# Reshaping a nanobody interface against a DUF192 protein

The target is a DUF192 domain-containing protein from unclassified Actinomycetota.

Target sequence: MPEVLAAFPRADILVSGETWTVVIADTPALRSQGLMGVSDLGDLDGMLFVFEADTTVGFWMKDTLIPLDVALFGAEGTLVDLLAMVPCADDPCPTYHPSGRYRYALESAPGAFEGLEPLELVVP

Starting nanobody, numbered sequentially along the chain: QVQLQESGGGLVQPGGSLRLSCAASGSDLSDYLVGWYRQAPGKQREPVAISFSEDTAYYAEPVKGRFTISRDNAQNKVYLQMNSLKPEDTAVYYCWLRHYETMPESWGQGTQVTVSS

This is the structural model for those sequences.
Amino acid sequence: MPEVLAAFPRADILVSGETWTVVIADTPALRSQGLMGVSDLGDLDGMLFVFEADTTVGFWMKDTLIPLDVALFGAEGTLVDLLAMVPCADDPCPTYHPSGRYRYALESAPGAFEGLEPLELVVP
Amino acid sequence: QVQLQESGGGLVQPGGSLRLSCAASGSDLSDYLVGWYRQAPGKQREPVAISFSEDTAYYAEPVKGRFTISRDNAQNKVYLQMNSLKPEDTAVYYCWLRHYETMPESWGQGTQVTVSS
């Protein structure tokens, strides 16, 4: 696990029935930090962003060193959107906007969601 | 609107130390990511250190073990302690912050650090 993520809670979640080990970003500070400064996820499958209510907050890739795919899920764990994001080389960094309201965002390596049909999230 | 003012830059010999200060006004730093970036002539501005909280920070590889970021939320100040300075640390150093929730970022005007014998 990357050292910069030491303050994040760890959890196991289900992604289309498969167990994923993730870190949880469930506070404004943790969500704002995200994966900034991370060059390798190591033994983690990703980061799960958790909001207290449905949101339309976008994503940016400032100081994020690796490309990421993000899957956006409603409160019931159904897929809302899937976005491919690339590292931001020059300020200002663009914002990636969700296509709808979501409750959870799961960031992972590019291609991590391929072949997962239907793509569904269960947070125990 | 947050306003940022850096201080503490200057000329220092290799191996020396400097402490940069950034005074923030119009904000409560407890709601912000805060950091230091630098830009050498002809290069892109790059992150140096980012404080995610009072206890958690990111450091760029060239400065790990030599630089320490800290914050004083009560006084709305951010610091960068720079030890074992090298000529390649010569740059303009910028204070930076971003609100956790609203994502607008603010930049200082910069302070020059020159490491030269």
């Amino acid at each position: 696990m990357p050292e910069v993520l030491a303050a994040f809670p760890r959890a196991d979640i289900l992604v289309s029935g498969e167990t994923w080990t993730v870190v949880i970003a469930d506070t404004p500070a943790l969500r704002s930090q995200g994966l900034m400064g991370v060059s390798d996820l190591g033994d983690l499958d990703g980061m799960l962003f958790v909001f207290e209510a449905d949101t339309t907050v976008g994503f940016w890739m400032k100081d994020t060193l690796i490309p990421l795919d993000v899957a956006l899920f409603g409160a019931e764990g159904t897929l809302v959107d899937l976005l491919a994001m690339v590292p931001c080389a020059d300020d200002p960094c663009p914002t990636y906007h969700p296509s709808g309201r979501y409750r959870y965002a799961l960031e992972s390596a590019p291609g991590a969601f391929e072949g997962l049909e239907p793509l569904e999230l269960v947070v125990p | 609107q947050v306003q940022l003012q850096e201080s503490g830059g200057g000329l220092v010999q290799p191996g020396g130390s400097l402490r940069l200060s950034c005074a923030a006004s119009g904000s409560d730093l407890s709601d912000y990511l805060v950091g230091w970036y630098r830009q050498a002539p002809g290069k892109q501005r790059e992150p140096v250190a980012i404080s995610f909280s009072e206890d958690t920070a990111y450091y760029a590889e060239p400065v790990k073990g030599r630089f320490t970021i800290s914050r004083d939320n009560a006084q709305n100040k951010v610091y960068l302690q720079m030890n074992s300075l090298k000529p390649e640390d010569t740059a303009v150093y910028y204070c930076w912050l971003r609100h956790y929730e609203t994502m607008p970022e603010s930049w200082g005007q910069g302070t020059q650090v020159t490491v030269s014998s």

All structures and outcomes here come from computational prediction, and none has been measured in an experiment.

## CDR3, CDR2 and the target's loops

The first mutant carries R98→L in CDR3, and the modelled interface improves greatly. The starting nanobody has no reliable placement on the target, whereas this one docks with L98 against the target's W60. Leucine probably suits the broad indole face because it can be buried there without the cost of desolvating a charge. This becomes the working design.

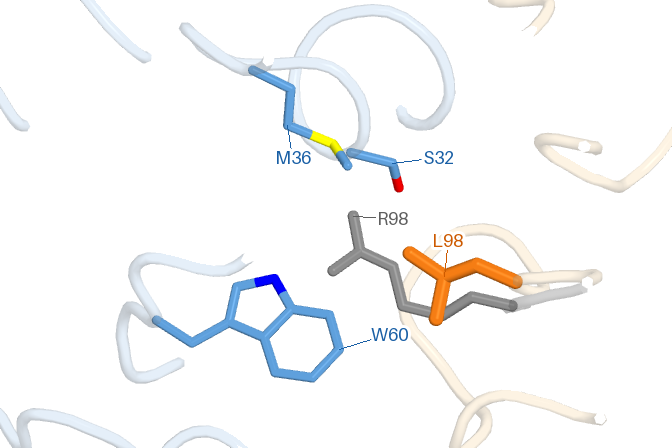
R98→L beside target S32, M36 and W60, with the old side chain in gray, the new one in orange and target residues in blue. Throughout, dashed lines are the polar contacts of just the one model drawn; the text follows the consensus of the predictions, so the two can differ.

Y58→L, in CDR2, gives a better predicted binder and is carried forward. Both side chains rest on G37 in a target loop, so the contacts alone do not explain the gain. A glycine offers little besides backbone to lean on, and a compact aliphatic group may fit there more easily than a phenol ring.

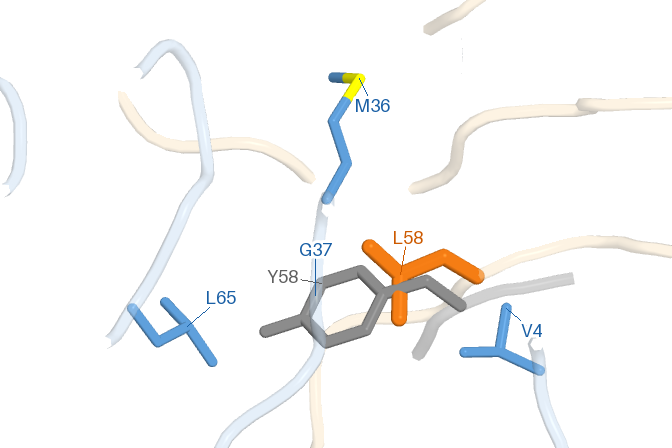
Y58→L with target V4, M36, G37 and L65.

With F52→L + L98→W, the modelled interface deteriorates sharply. In the working design, F52 of CDR2 lies against target V4, Q33 and M36, and L98 meets target W60; the mutant has no dependable pose. Shrinking the first could leave a gap and enlarging the second could cause crowding, but their effects cannot be separated.

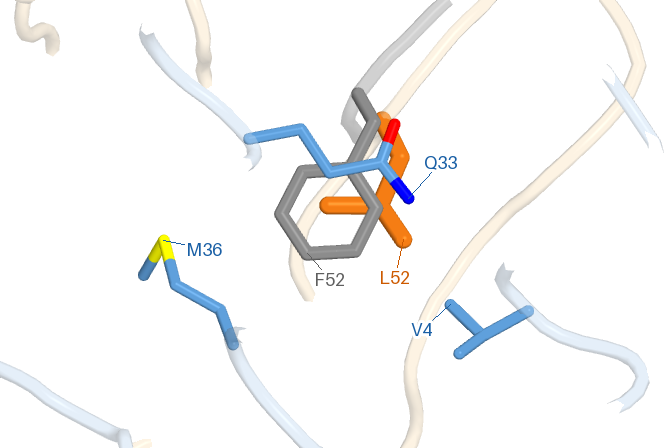
F52→L among target V4, Q33 and M36.

## Along the target's helix

L33→Y, in CDR1, makes a much poorer predicted binder. The leucine sits against S32 on the target's helix, and with tyrosine the nanobody no longer docks convincingly. The long, rigid side chain may need more room than this spot offers.

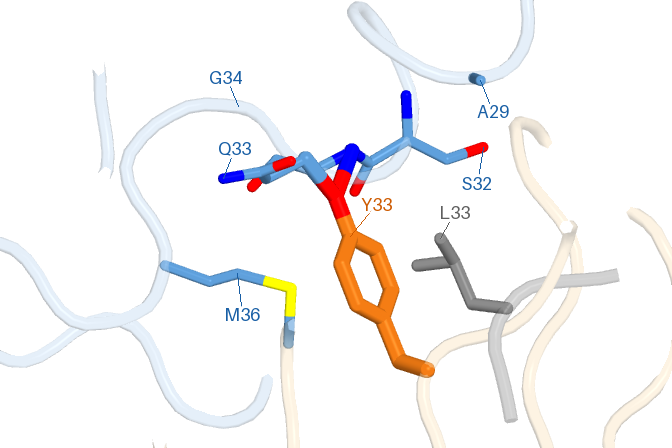
L33→Y near target A29, S32, Q33 and M36.

The next mutant combines T56→V + Y100→P, and the modelled interface deteriorates markedly. The binder's T56 leans on target V4, while its Y100 covers target P28 and A29 and uses its backbone to hydrogen-bond to target S32. In the mutant the pose shifts: V56 only grazes target V4, A7 and Q33, and P100 retains just target P28. Proline restricts the backbone and lacks an amide hydrogen, which could disturb CDR3, although the valine may share the blame.

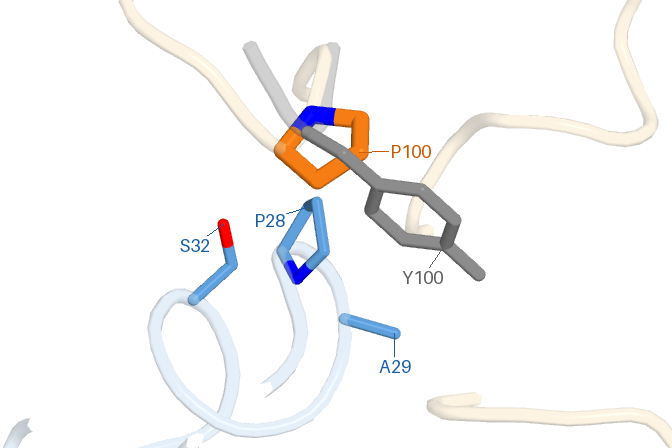
Y100→P beside target P28, A29 and S32.

With L33→H + A57→S, the modelled interface improves. Where leucine touches only target S32, H33 nestles against A29, S32 and Q33, hydrogen-bonding to S32 and to the backbone of A29 and Q33. The binder's M103 also comes to rest on target S32, while position 57 makes no lasting contact as either residue. Histidine, a small ring able to donate and accept hydrogen bonds, looks the likelier contributor, though it is not tested alone. Both changes enter the working design.

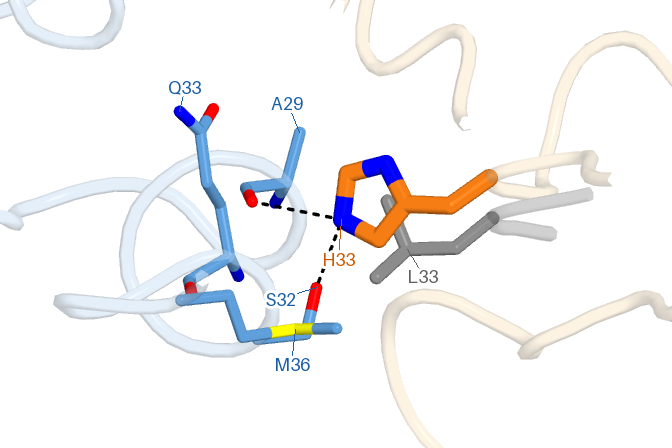
L33→H with target A29, S32, Q33 and M36.

## The CDR2 edge

L58→Y restores the original residue and yields a far poorer predicted binder. Contact with target G37 persists, the binder's E54 now meets target A29, and its T56 hydrogen-bonds to the backbone of target V4. However, the binder's H33 loses its bond to the backbone of target Q33. The larger ring may nudge the nanobody into a position where the added contacts do not make up for a poorer fit on the helix.

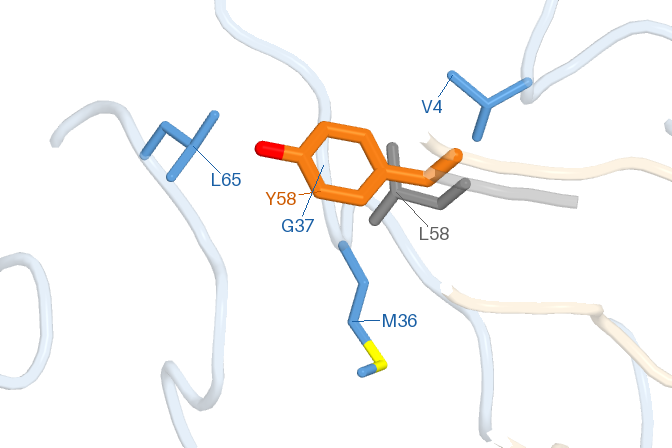
L58→Y near target V4, M36, G37 and L65.

E54→V leaves the modelled interface essentially unchanged. The glutamate has no consistent partner, whereas valine finds the nonpolar side chains of target A7 and L30. Meanwhile, binder H33 loses its packing and backbone hydrogen bond with target Q33, and binder T56 leaves target V4. Gains and losses appear to cancel, and the working design keeps E54.

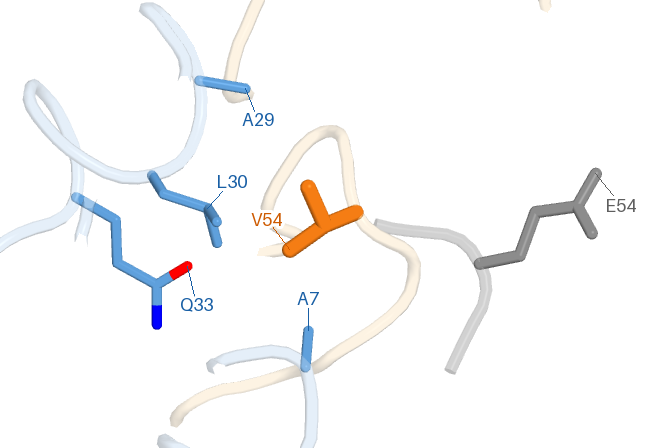
E54→V with target A7, A29, L30 and Q33, the old binder superimposed on the new pose.

After L58→Q, the modelled interface deteriorates severely. Leucine's contact with target G37 gives way to a complex with no trustworthy arrangement. Glutamine is of broadly similar size but ends in a polar amide, which suggests that nonpolar character matters here as well as shape.

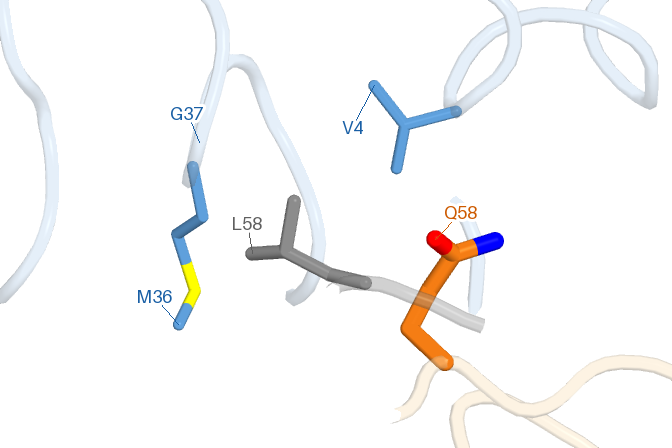
L58→Q beside target V4, M36 and G37.

## CDR3 around target P28 and A29

The Y100→K mutant is a much poorer predicted binder. Tyrosine lies over target P28 and A29, while the lysine version finds no settled pose. Those small nonpolar side chains offer nothing to compensate a charge, which may explain the loss.

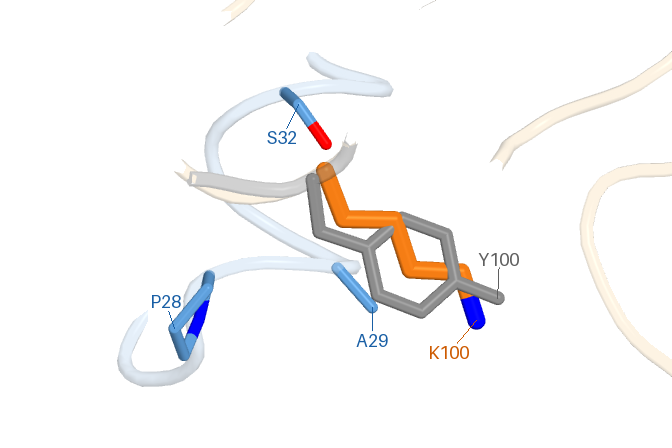
Y100→K overlaid on the earlier design's pose, with target P28, A29 and S32.

With Y100→Q, the modelled interface again deteriorates steeply. The packing on target P28 and A29 is replaced by an uncertain placement of the whole nanobody. Because glutamine is neutral, charge alone seems not to be the difficulty at this position.

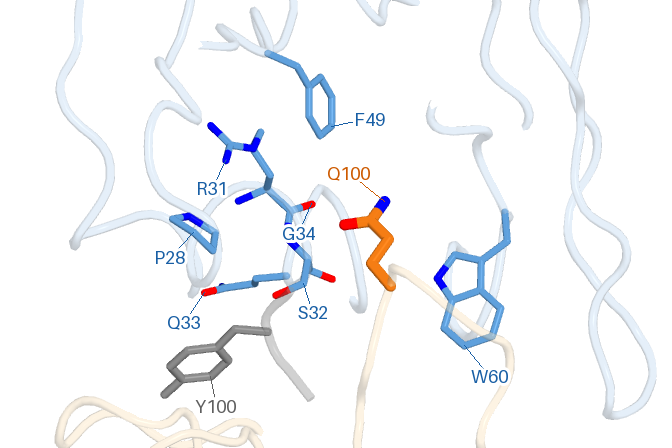
Y100→Q placed on the earlier design's pose, with target residues including P28, R31, S32 and W60.

Y100→H likewise produces a far poorer predicted binder. Histidine keeps an aromatic ring where tyrosine meets target P28 and A29, yet no reliable complex emerges. Taken with lysine and glutamine, this suggests that the patch needs hydrophobic surface, which the polar imidazole supplies poorly.

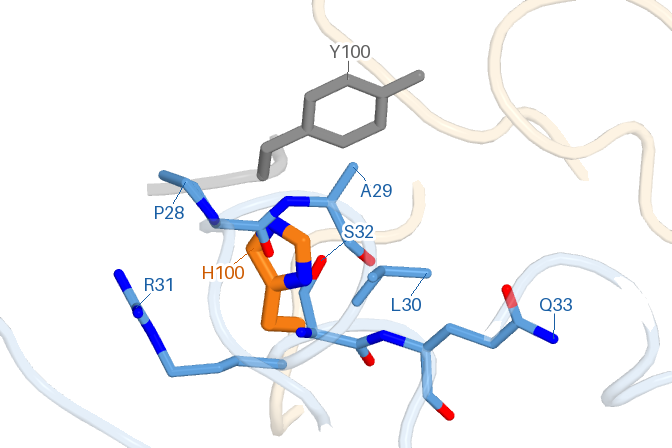
Y100→H superimposed on the earlier design's pose, alongside target P28 through Q33.

When E54→V + Y100→V are made together, the modelled interface improves. V100 preserves the packing on target P28 and A29, and V54 engages target A7 and L30, which glutamate leaves unused. The binder's E105 also settles against target K62, although its T56 parts from target V4. Since E54→V alone makes little difference, the gain seems to require V100, by itself or in concert with V54. Position 100 evidently can do without a ring, and both valines join the working design.

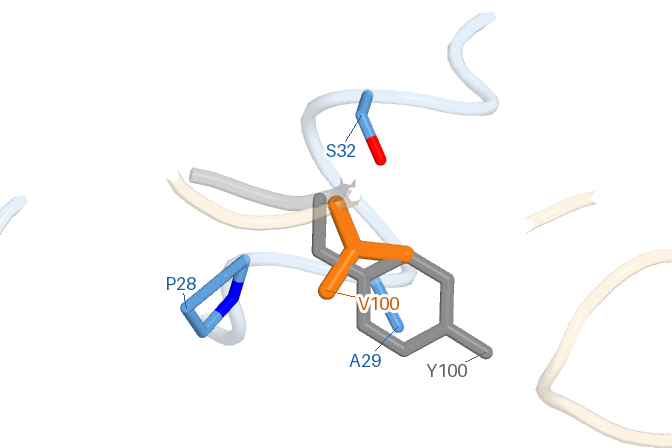
Y100→V beside target P28, A29 and S32.

L98→Y + E101→H gives a considerably poorer predicted binder. L98 and E101 contact target W60 and P28 respectively, and the mutant cannot be placed with confidence. As with the earlier tryptophan, an aromatic at 98 may be too bulky, but in both cases an accompanying change prevents a firm assignment.

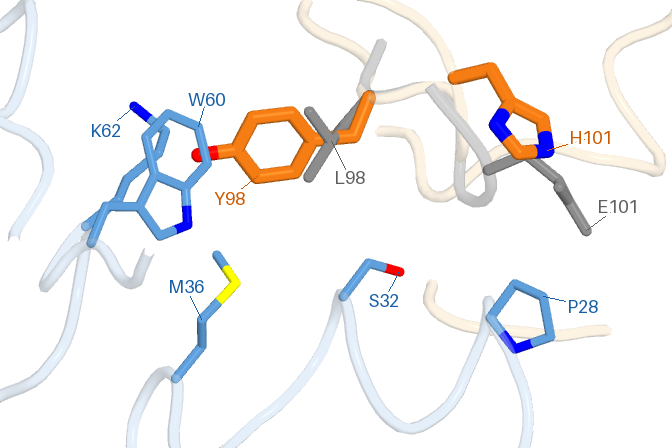
L98→Y + E101→H laid over the earlier design's pose, with target P28, S32, M36, W60 and K62.

## CDR2 near target V4 and G37

With S57→N + L58→K, the modelled interface deteriorates. Position 57 only brushes target V4, before and after. K58 stays on target G37 and adds a hydrogen bond to its backbone, but gives up the contact with target V4 that L58 makes in the current working design. The new bond may not repay the lost nonpolar packing and the cost of partly burying a charge.

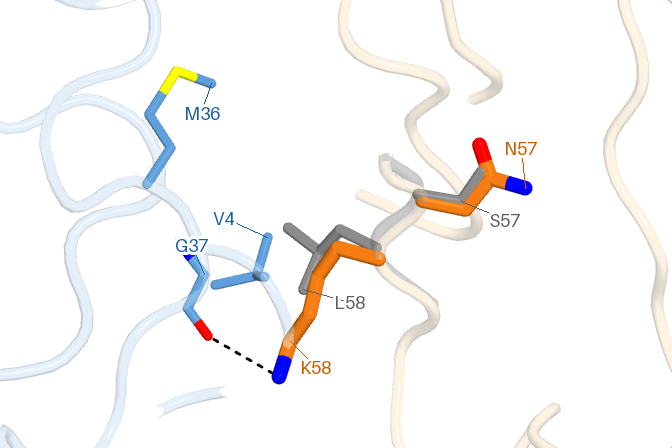
S57→N + L58→K near target V4, M36 and G37.

S57→N alone leaves predicted binding about the same, so the working design retains serine. Either side chain merely skims target V4. This points to the lysine as the main cause of the previous mutant's decline.

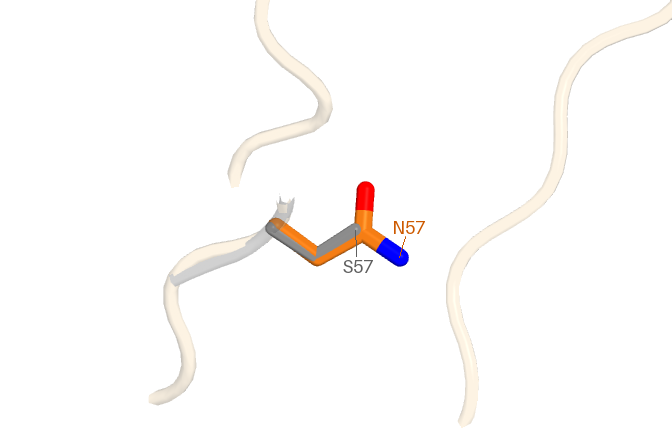
S57→N, with no target residue near enough to be drawn.

## CDR3 and CDR1 at target K62 and the helix

The W96→D + V100→I mutant is a far poorer predicted binder. W96 lies against target K62 and V100 against target P28 and A29, whereas the mutant has no well-defined pose. Aspartate could in principle pair with lysine, but it cannot supply the broad surface that tryptophan offers to lysine's hydrocarbon stem. That is the more drastic substitution, though isoleucine's extra carbon may also matter.

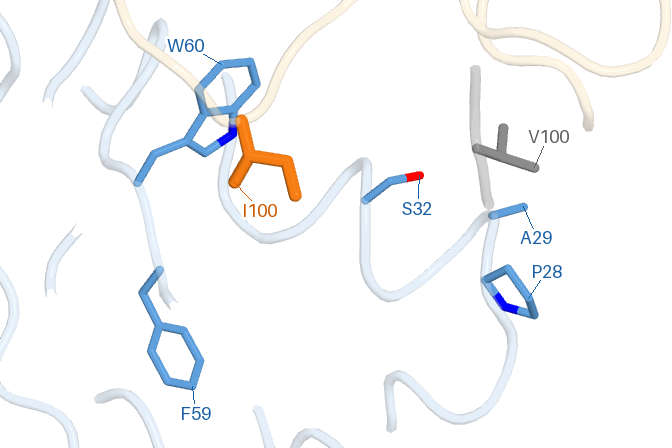
V100→I overlaid on the earlier design's pose, with target P28, A29, S32, F59 and W60.

With H33→F, the modelled interface deteriorates greatly. Phenylalanine still lies against target A29, S32 and Q33, but cannot form histidine's hydrogen bonds. The binder's V54 also loses target A7 and its V100 loses target P28, although T56 regains target V4. A ring alone seems insufficient here, and the polar bonds probably help hold the neighbouring loops in register.

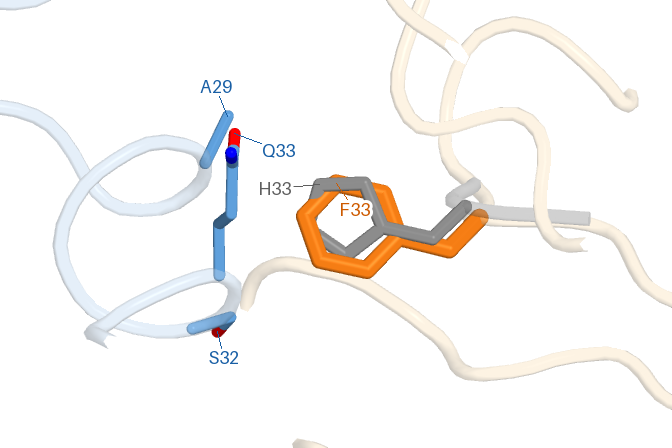
H33→F against target A29, S32 and Q33.

## The interface as a whole

The best design is the one reached with E54→V + Y100→V. Relative to the start it carries L33→H + E54→V + A57→S + Y58→L + R98→L + Y100→V, and it is a far better predicted binder with a confidently modelled interface.

Final sequence: QVQLQESGGGLVQPGGSLRLSCAASGSDLSDYHVGWYRQAPGKQREPVAISFSVDTSLYAEPVKGRFTISRDNAQNKVYLQMNSLKPEDTAVYYCWLLHVETMPESWGQGTQVTVSS

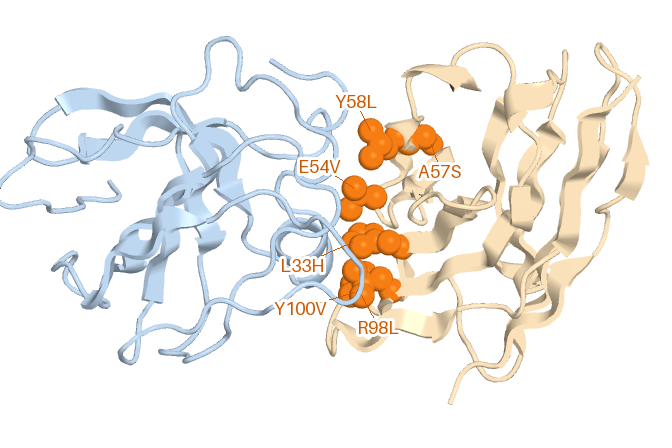
The whole final complex, with the target in pale blue, the binder in pale orange and side chains that differ from the start as orange spheres.

On the target's helix, the predictions favor a small hydrogen-bonding ring flanked by nonpolar side chains. Binder H33 bonds to target S32 and the nearby backbone, V100 covers target P28 and A29, and V54 reaches target A7 and L30, though V54 brings no gain alone. Against the target's loops they favor leucine, at 98 for target W60 and at 58 for target V4 and G37.

The binder's aromatic F52, on target V4, Q33 and M36, and W96, on target K62, look worth keeping, although each is changed only as part of a pair. Other modelled contacts go untested. In the framework, Y37 and Q44 hydrogen-bond to target D63 and D90 respectively, and R45 forms a salt bridge with target D91. In CDR3, M103 lies on target S32 and W60, and E105 pairs with target K62 while sitting near the like charge of target D91.

The predictions argue against tyrosine or phenylalanine at binder position 33, against tyrosine, glutamine and probably lysine at 58, and against lysine, glutamine or histidine at 100. At 98 they disfavor arginine and possibly large aromatics. Overall, they favor modestly sized hydrophobic side chains on the target's nonpolar patches, with histidine placed where the helix offers hydrogen bonds.